Nanobody recognition of a bacterial antibiotic biosynthesis monooxygenase

A proline set within a helix, just after a glycine, marks this site on a bacterial antibiotic biosynthesis monooxygenase. The surrounding surface mixes methionines and phenylalanines with polar side chains, and the binder is a nanobody.

Target sequence: MHSSQTGTQPVTVVITCTIQPDKLELARRELRAVIRQVMALEPACLGIRVHEDARAPNRWLIVEQWASEAAFTGPHMQQPHMQAFMQTAQTFLDGQADFGFWHETLAT

Starting nanobody: QLQLVESGGGLVQAGGSMRLSCAASGSVDKYVNGWHRQAPGKQRELVAAIYRESIYYDDSVKGRFTISRDNTKNTVYLQMNSLKVEDTAVYYCARIDIRSFANFYWGQGTQVTVSS

Structure prediction before any mutation:
Amino acid sequence: MHSSQTGTQPVTVVITCTIQPDKLELARRELRAVIRQVMALEPACLGIRVHEDARAPNRWLIVEQWASEAAFTGPHMQQPHMQAFMQTAQTFLDGQADFGFWHETLAT
Amino acid sequence: QLQLVESGGGLVQAGGSMRLSCAASGSVDKYVNGWHRQAPGKQRELVAAIYRESIYYDDSVKGRFTISRDNTKNTVYLQMNSLKVEDTAVYYCARIDIRSFANFYWGQGTQVTVSS
Repeated sequence: MHSSQTGTQPVTVVITCTIQPDKLELARRELRAVIRQVMALEPACLGIRVHEDARAPNRWLIVEQWASEAAFTGPHMQQPHMQAFMQTAQTFLDGQADFGFWHETLAT
Repeated sequence: QLQLVESGGGLVQAGGSMRLSCAASGSVDKYVNGWHRQAPGKQRELVAAIYRESIYYDDSVKGRFTISRDNTKNTVYLQMNSLKVEDTAVYYCARIDIRSFANFYWGQGTQVTVSS
């Protein structure tokens, strides 16, 4: 059953990215720090799961649950802690991240 | 480097309307486009944002402000109706390339003053 509501539909945000190999420890530290701030300050974020590729630990898969896509693309992207993180991420990302927005249809 | 130029600010009486424009030198459809404001002595706050079909408004402006974009002109708009004195602020447009984590662009700001 799907609840109907004005502008609120939960979304799964799936992010894949590659970290510069010599910056992996910096990237891990910075990501942990920003996730702590997101979970403390942004109630629209329902959870974050971070995965490193089993064969290439500098390849990351991040799966996030948000109250809505607008909460992610609007206020989340504008938070001071996110702006600071994104500025630092320029120093450790290899290329661009990929973002996708998904609706969960089954969870066990 | 992406350049953002705001226009349309000025003085308006309470209850009036005003439209802000944010022109960009590149495509607007792959970025999150937003409007922020900063009143004297206050922190900058997000007013509205648009990304594809997703639109966000701060609770203080819902029903009064409308964000939109024109992809053919690479321009984002903020239509402000039923203006209140508390809407007085410098308004900034912003653009984020969410894929790069790092391409956060700001305009110079435009003053909006609402007189009683």

Numbering runs sequentially along each chain and follows no antibody scheme. Every structure and outcome here is a computed prediction, with no laboratory measurement behind it.

At the start, the nanobody's CDR3 reaches target residues from M77 to F99. CDR2 meets target E69, T73, P75 and F101, CDR1 touches T73, and framework residues lie against target G74, P75 and Q78.

Variant 1. Changing I to L at position 98, in CDR3, is predicted to be helpful, and the variant becomes the current lead. Isoleucine rests against target F99; leucine keeps that contact and also reaches target M77. Moving the side-chain branch farther from the backbone seems to help it span these hydrophobic residues.

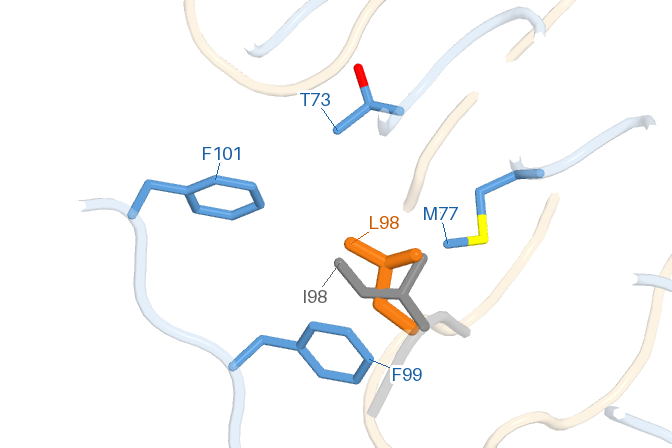
I to L at position 98, with the old side chain gray, the new one orange, and target T73, M77, F99 and F101 blue. These views use one predicted model apiece and draw its polar contacts as dashes; the text goes by what most predictions agree on, which may be fewer bonds.

Variant 2. With Y to V at position 56, in CDR2, predicted affinity falls sharply, and the current lead stands. Tyrosine lies against target P75, a familiar pairing of aromatic and proline rings. The variant cannot be placed reliably on the target, so loss of that pairing is only a plausible explanation.

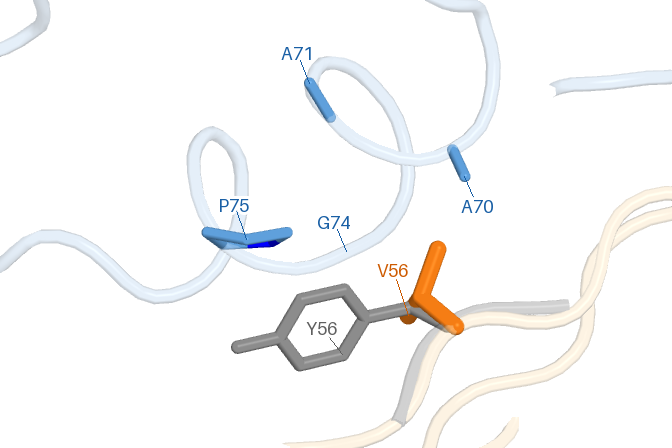
Y to V at position 56, overlaid on the earlier design's pose, with target A70, A71, G74 and P75.

Variant 3. The substitution V to I at position 32, in CDR1, is predicted to be beneficial and is carried forward. Both residues touch target T73, but isoleucine extends to M77, probably adding hydrophobic burial. Elsewhere, binder Y56 gains contact with target G74, while binder F101 loses target A97.

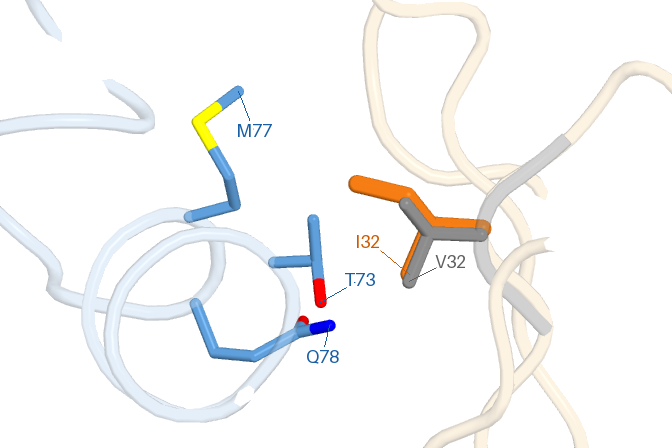
V to I at position 32, with target T73, M77 and Q78.

Variant 4. Together, S to E at position 100 and F to Q at position 104 are predicted to be neutral, and this CDR3 pair is set aside. Serine only grazes target Q90 and Q96, whereas glutamate settles against Q96. Binder F104 has no steady contact in the current lead, and glutamine there hydrogen-bonds to target Q78. The new contacts may merely repay the cost of displacing water.

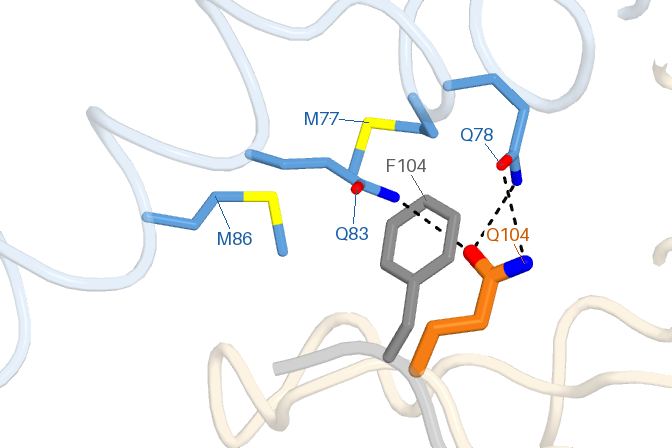
F to Q at position 104, with target M77, Q78, Q83 and M86.

Variant 5. Combining S to N at position 54 with Y to A at position 56 has a strongly negative predicted effect, and both CDR2 substitutions are dropped. Asparagine keeps serine's contact with target E69, adds a hydrogen bond to it and touches A70. Alanine scarcely reaches target G74 and P75, which tyrosine covers, and binder L46 loses G74 too. The missing ring is the likelier cause, given variant 2, but the effects are not separated.

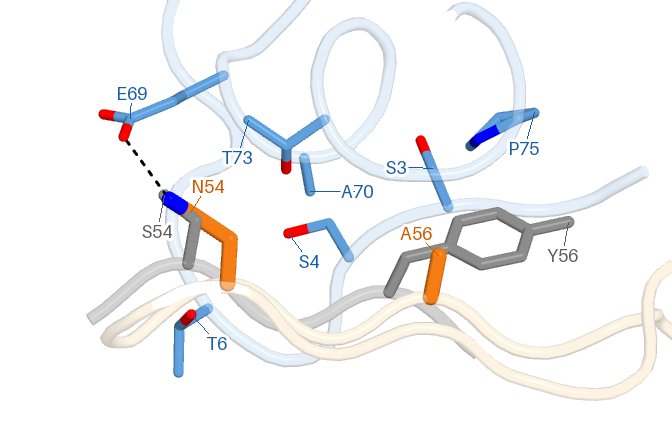
S to N at position 54 and Y to A at position 56, with target residues including E69, A70, T73 and P75.

Variant 6. The variant with Y to T at position 51, in CDR2, scores far below the current lead and is discarded. Tyrosine bridges the target's helical T73 and its strand residue F101. Threonine retains only T73, apparently being too short to replace the contact between aromatic rings.

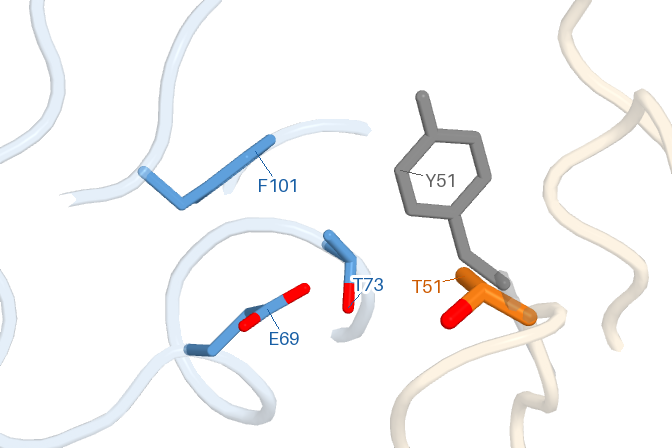
Y to T at position 51, with target E69, T73 and F101.

Variant 7. Changing Y to S at position 56 is predicted to be harmful, so tyrosine stays. Its close fit over target G74 and P75 gives way to glancing contact with these residues and A70. A hydroxyl alone seems a poor replacement for a broad ring on this glycine and proline surface.

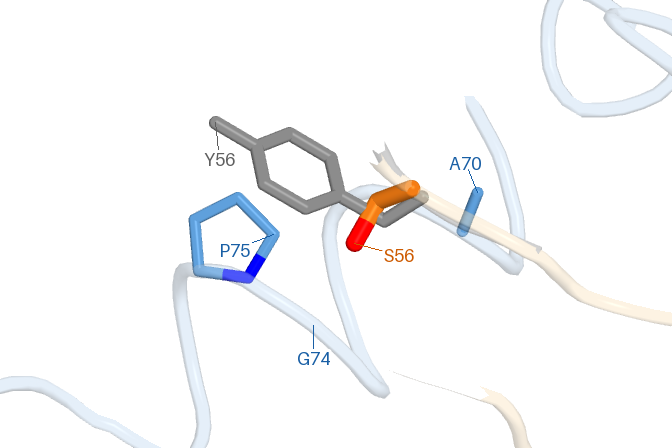
Y to S at position 56, with target A70, G74 and P75.

Variant 8. In CDR1, V to I at position 28 is predicted to be harmless but brings no gain and is not kept. Neither side chain holds a lasting contact with the target, which probably explains the indifference.

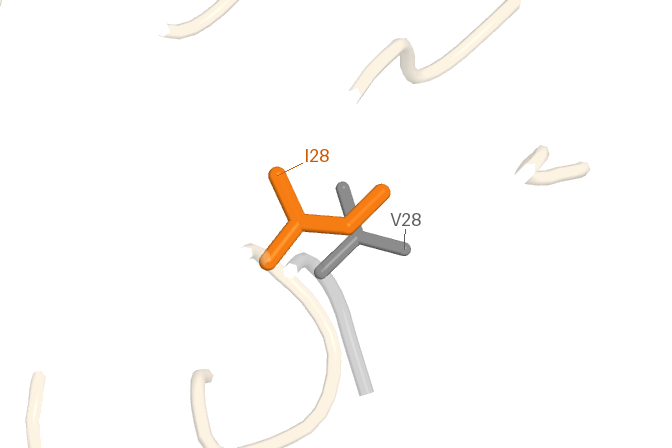
V to I at position 28, with no target residue near enough to draw.

Variant 9. The substitution F to R at position 101, in CDR3, is predicted to be strongly deleterious and is rejected. Phenylalanine nestles among target F85, M86, A89, L93 and F99. Arginine keeps the backbone hydrogen bond to target Q90, touches Q90 and L93, and bonds to their backbones, but loses the rest of the hydrophobic cluster. The added polar bonds apparently cannot pay for the lost burial.

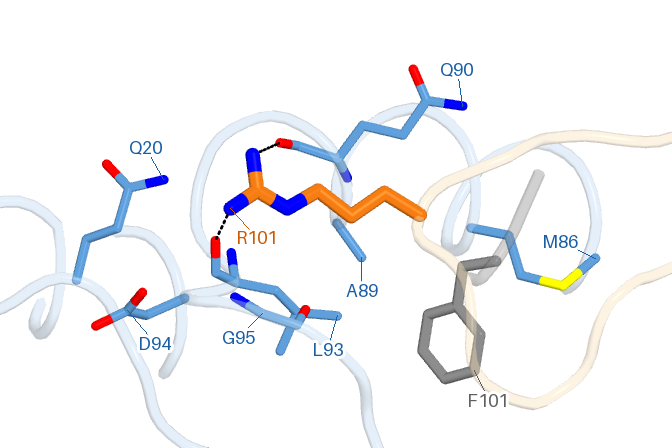
F to R at position 101, with target residues including M86, A89, Q90 and L93.

Variant 10. Predicted affinity holds about steady with S to Q at position 100, and the current lead is unchanged. Glutamine leans on target Q96, which serine only brushes, and binder F101 regains target A97. As in variant 4, reaching this polar neighbor seems worth little.

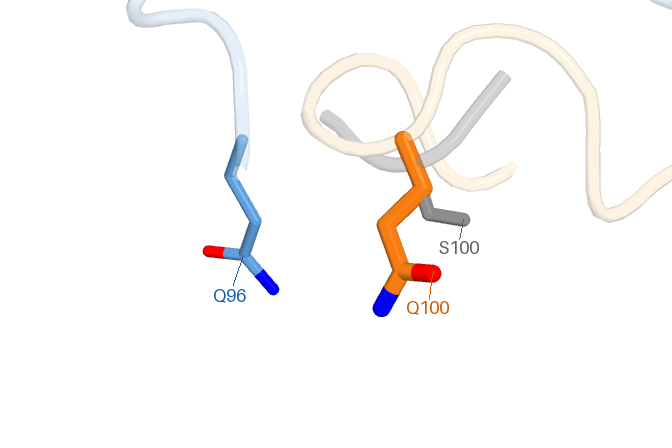
S to Q at position 100, with target Q96.

Variant 11. Pairing I to P at position 32 with L to I at position 98 makes predicted affinity fall steeply, and neither is retained. Proline loses target M77 and nearly leaves T73, while isoleucine at 98 keeps target M77 and F99 and adds F72. Binder R99 gains a salt bridge to target D98 and contact with F99. Binder F101 gains target A97 but loses F99 and its bond to Q90, and binder Y56 loses target G74. Proline may distort CDR1, but the pair also reverses a helpful substitution, so neither alone can be blamed.

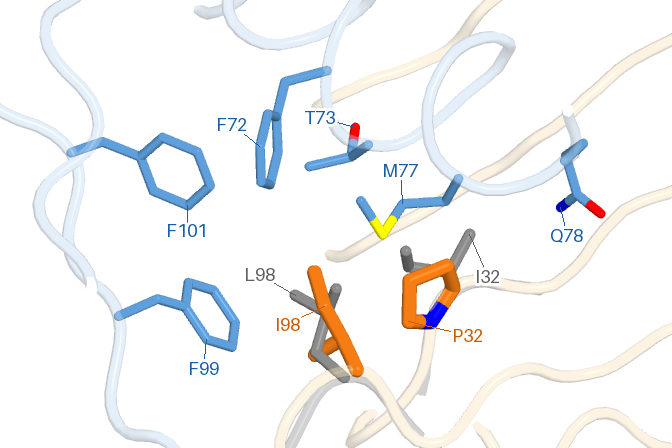
I to P at position 32 and L to I at position 98, with target F72, T73, M77, Q78, F99 and F101.

Variant 12. For I to L at position 96 with F to Q at position 104, the predicted effect is positive, and both enter the current lead. Leucine touches target M77, as isoleucine does, while binder I32 loses that contact. Glutamine replaces a loosely engaged ring with a hydrogen bond to target Q78. That bond also appears in neutral variant 4, hinting at a role for leucine's shape, but neither substitution is tested alone.

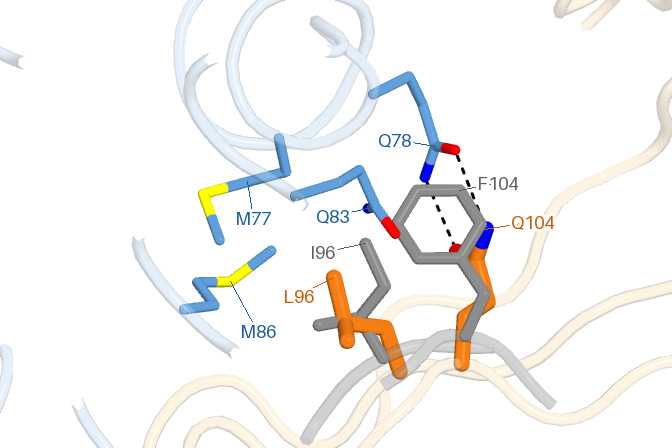
I to L at position 96 and F to Q at position 104, with target M77, Q78, Q83 and M86.

Variant 13. With Q to E at position 104, the design scores below the current lead, and glutamine stays. Both residues hydrogen-bond to target Q78, so the contacts do not explain the decline. One possibility is the greater cost of stripping water from a charged group.

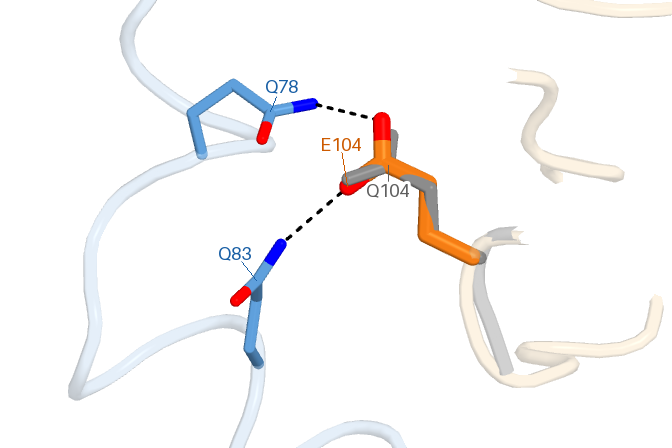
Q to E at position 104, with target Q78 and Q83.

Variant 14. Changing F to I at position 101 is predicted to be neutral and is not adopted. Isoleucine keeps target M86 and L93 and the backbone bond to Q90, trading A89 and F99 for A97. Binder Q104 gains a hydrogen bond to target Q83, while binder R99 loses target Q96. Set beside the arginine result, this suggests that hydrophobicity matters more here than aromaticity.

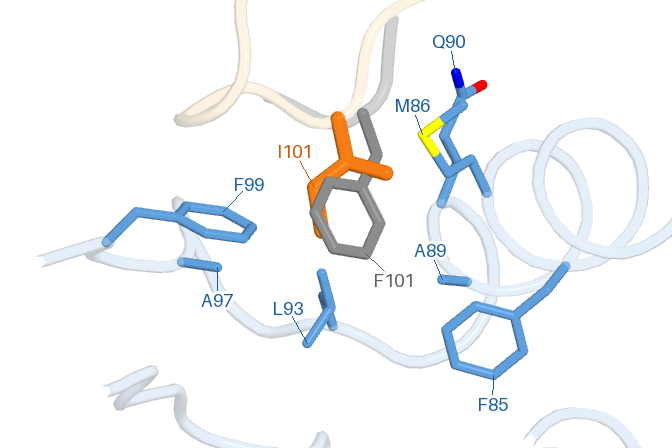
F to I at position 101, with target F85, M86, A89, Q90, L93, A97 and F99.

Variant 15. A design combining K to G at position 30 with F to I at position 101 scores about level with the current lead, which stands. Neither residue at 30, in CDR1, engages the target steadily. Isoleucine here retains only target M86 and lacks the bond to Q90; the contacts leave unexplained why this costs so little.

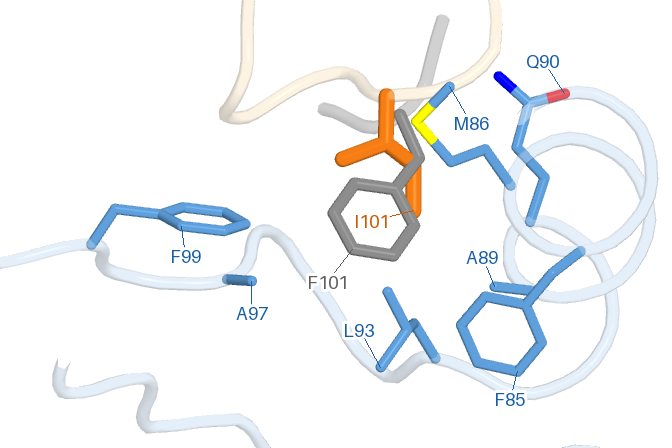
F to I at position 101 in the paired variant, with target residues including M86, Q90, L93 and F99.

Variant 16. In CDR3, A to G at position 102 is predicted to be harmless, with no gain to carry forward. Both residues only skim target Q90, so the methyl group appears dispensable.

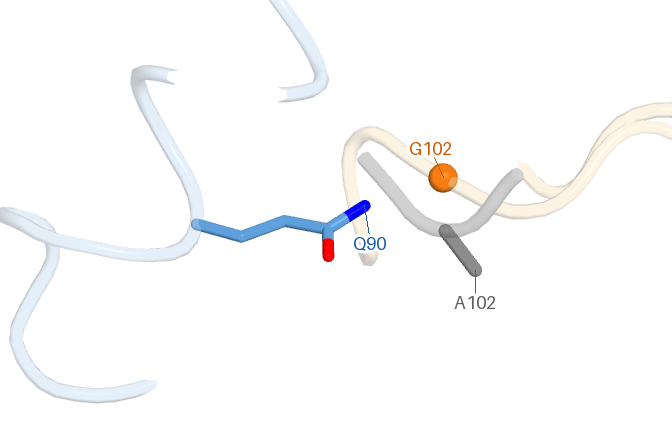
A to G at position 102, with target Q90.

Variant 17. The substitution S to D at position 54 is predicted to be very harmful, and serine stays. Both sit against target E69, but aspartate brings a negative charge close to that glutamate. Repulsion probably outweighs the contacts gained between binder L96 and target M86 and between binder F101 and target F85.

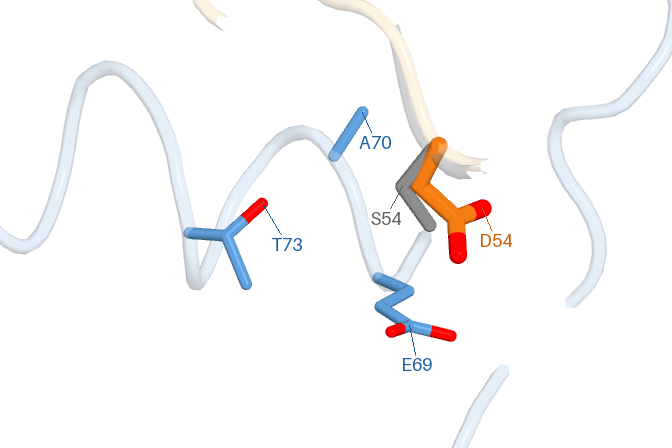
S to D at position 54, with target E69, A70 and T73.

The best design overall is variant 12, carrying V to I at position 32, I to L at positions 96 and 98, and F to Q at position 104. It scores far above the starting nanobody, and its interface is predicted with confidence.

Final nanobody: QLQLVESGGGLVQAGGSMRLSCAASGSVDKYINGWHRQAPGKQRELVAAIYRESIYYDDSVKGRFTISRDNTKNTVYLQMNSLKVEDTAVYYCARLDLRSFANQYWGQGTQVTVSS

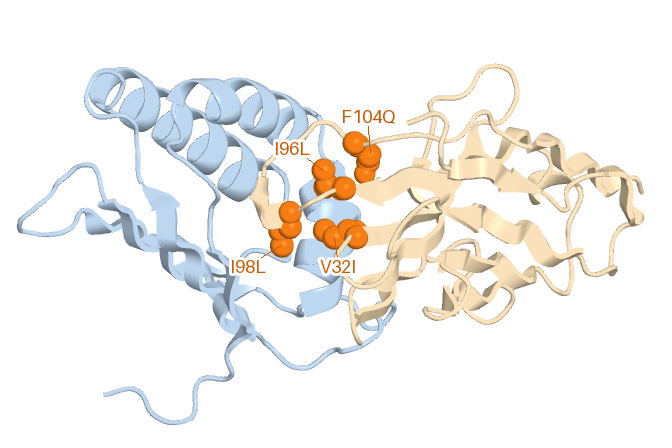
The final complex, with the target pale blue, the binder pale orange and side chains that differ from the start as orange spheres.

Against this target, the predictions favor aliphatic side chains around T73, M77 and F99: isoleucine at binder position 32 and leucine at 98, with leucine at 96 supported only alongside glutamine at 104. They favor tyrosine at 51, bridging target T73 and F101, and tyrosine at 56, covering target G74 and P75. Binder position 101 suits a sizable hydrophobic residue, phenylalanine or isoleucine, near target M86. Uncharged polar residues suit positions 54 and 104, with serine beside target E69 and glutamine bonded to target Q78.

The predictions disfavor shrinking either tyrosine, arginine at binder position 101, and negative charge at 104 or especially 54. Proline at 32 is suspect, though tested only in a pair. The substitutions tried at binder positions 28, 30, 100 and 102 appear to make little difference.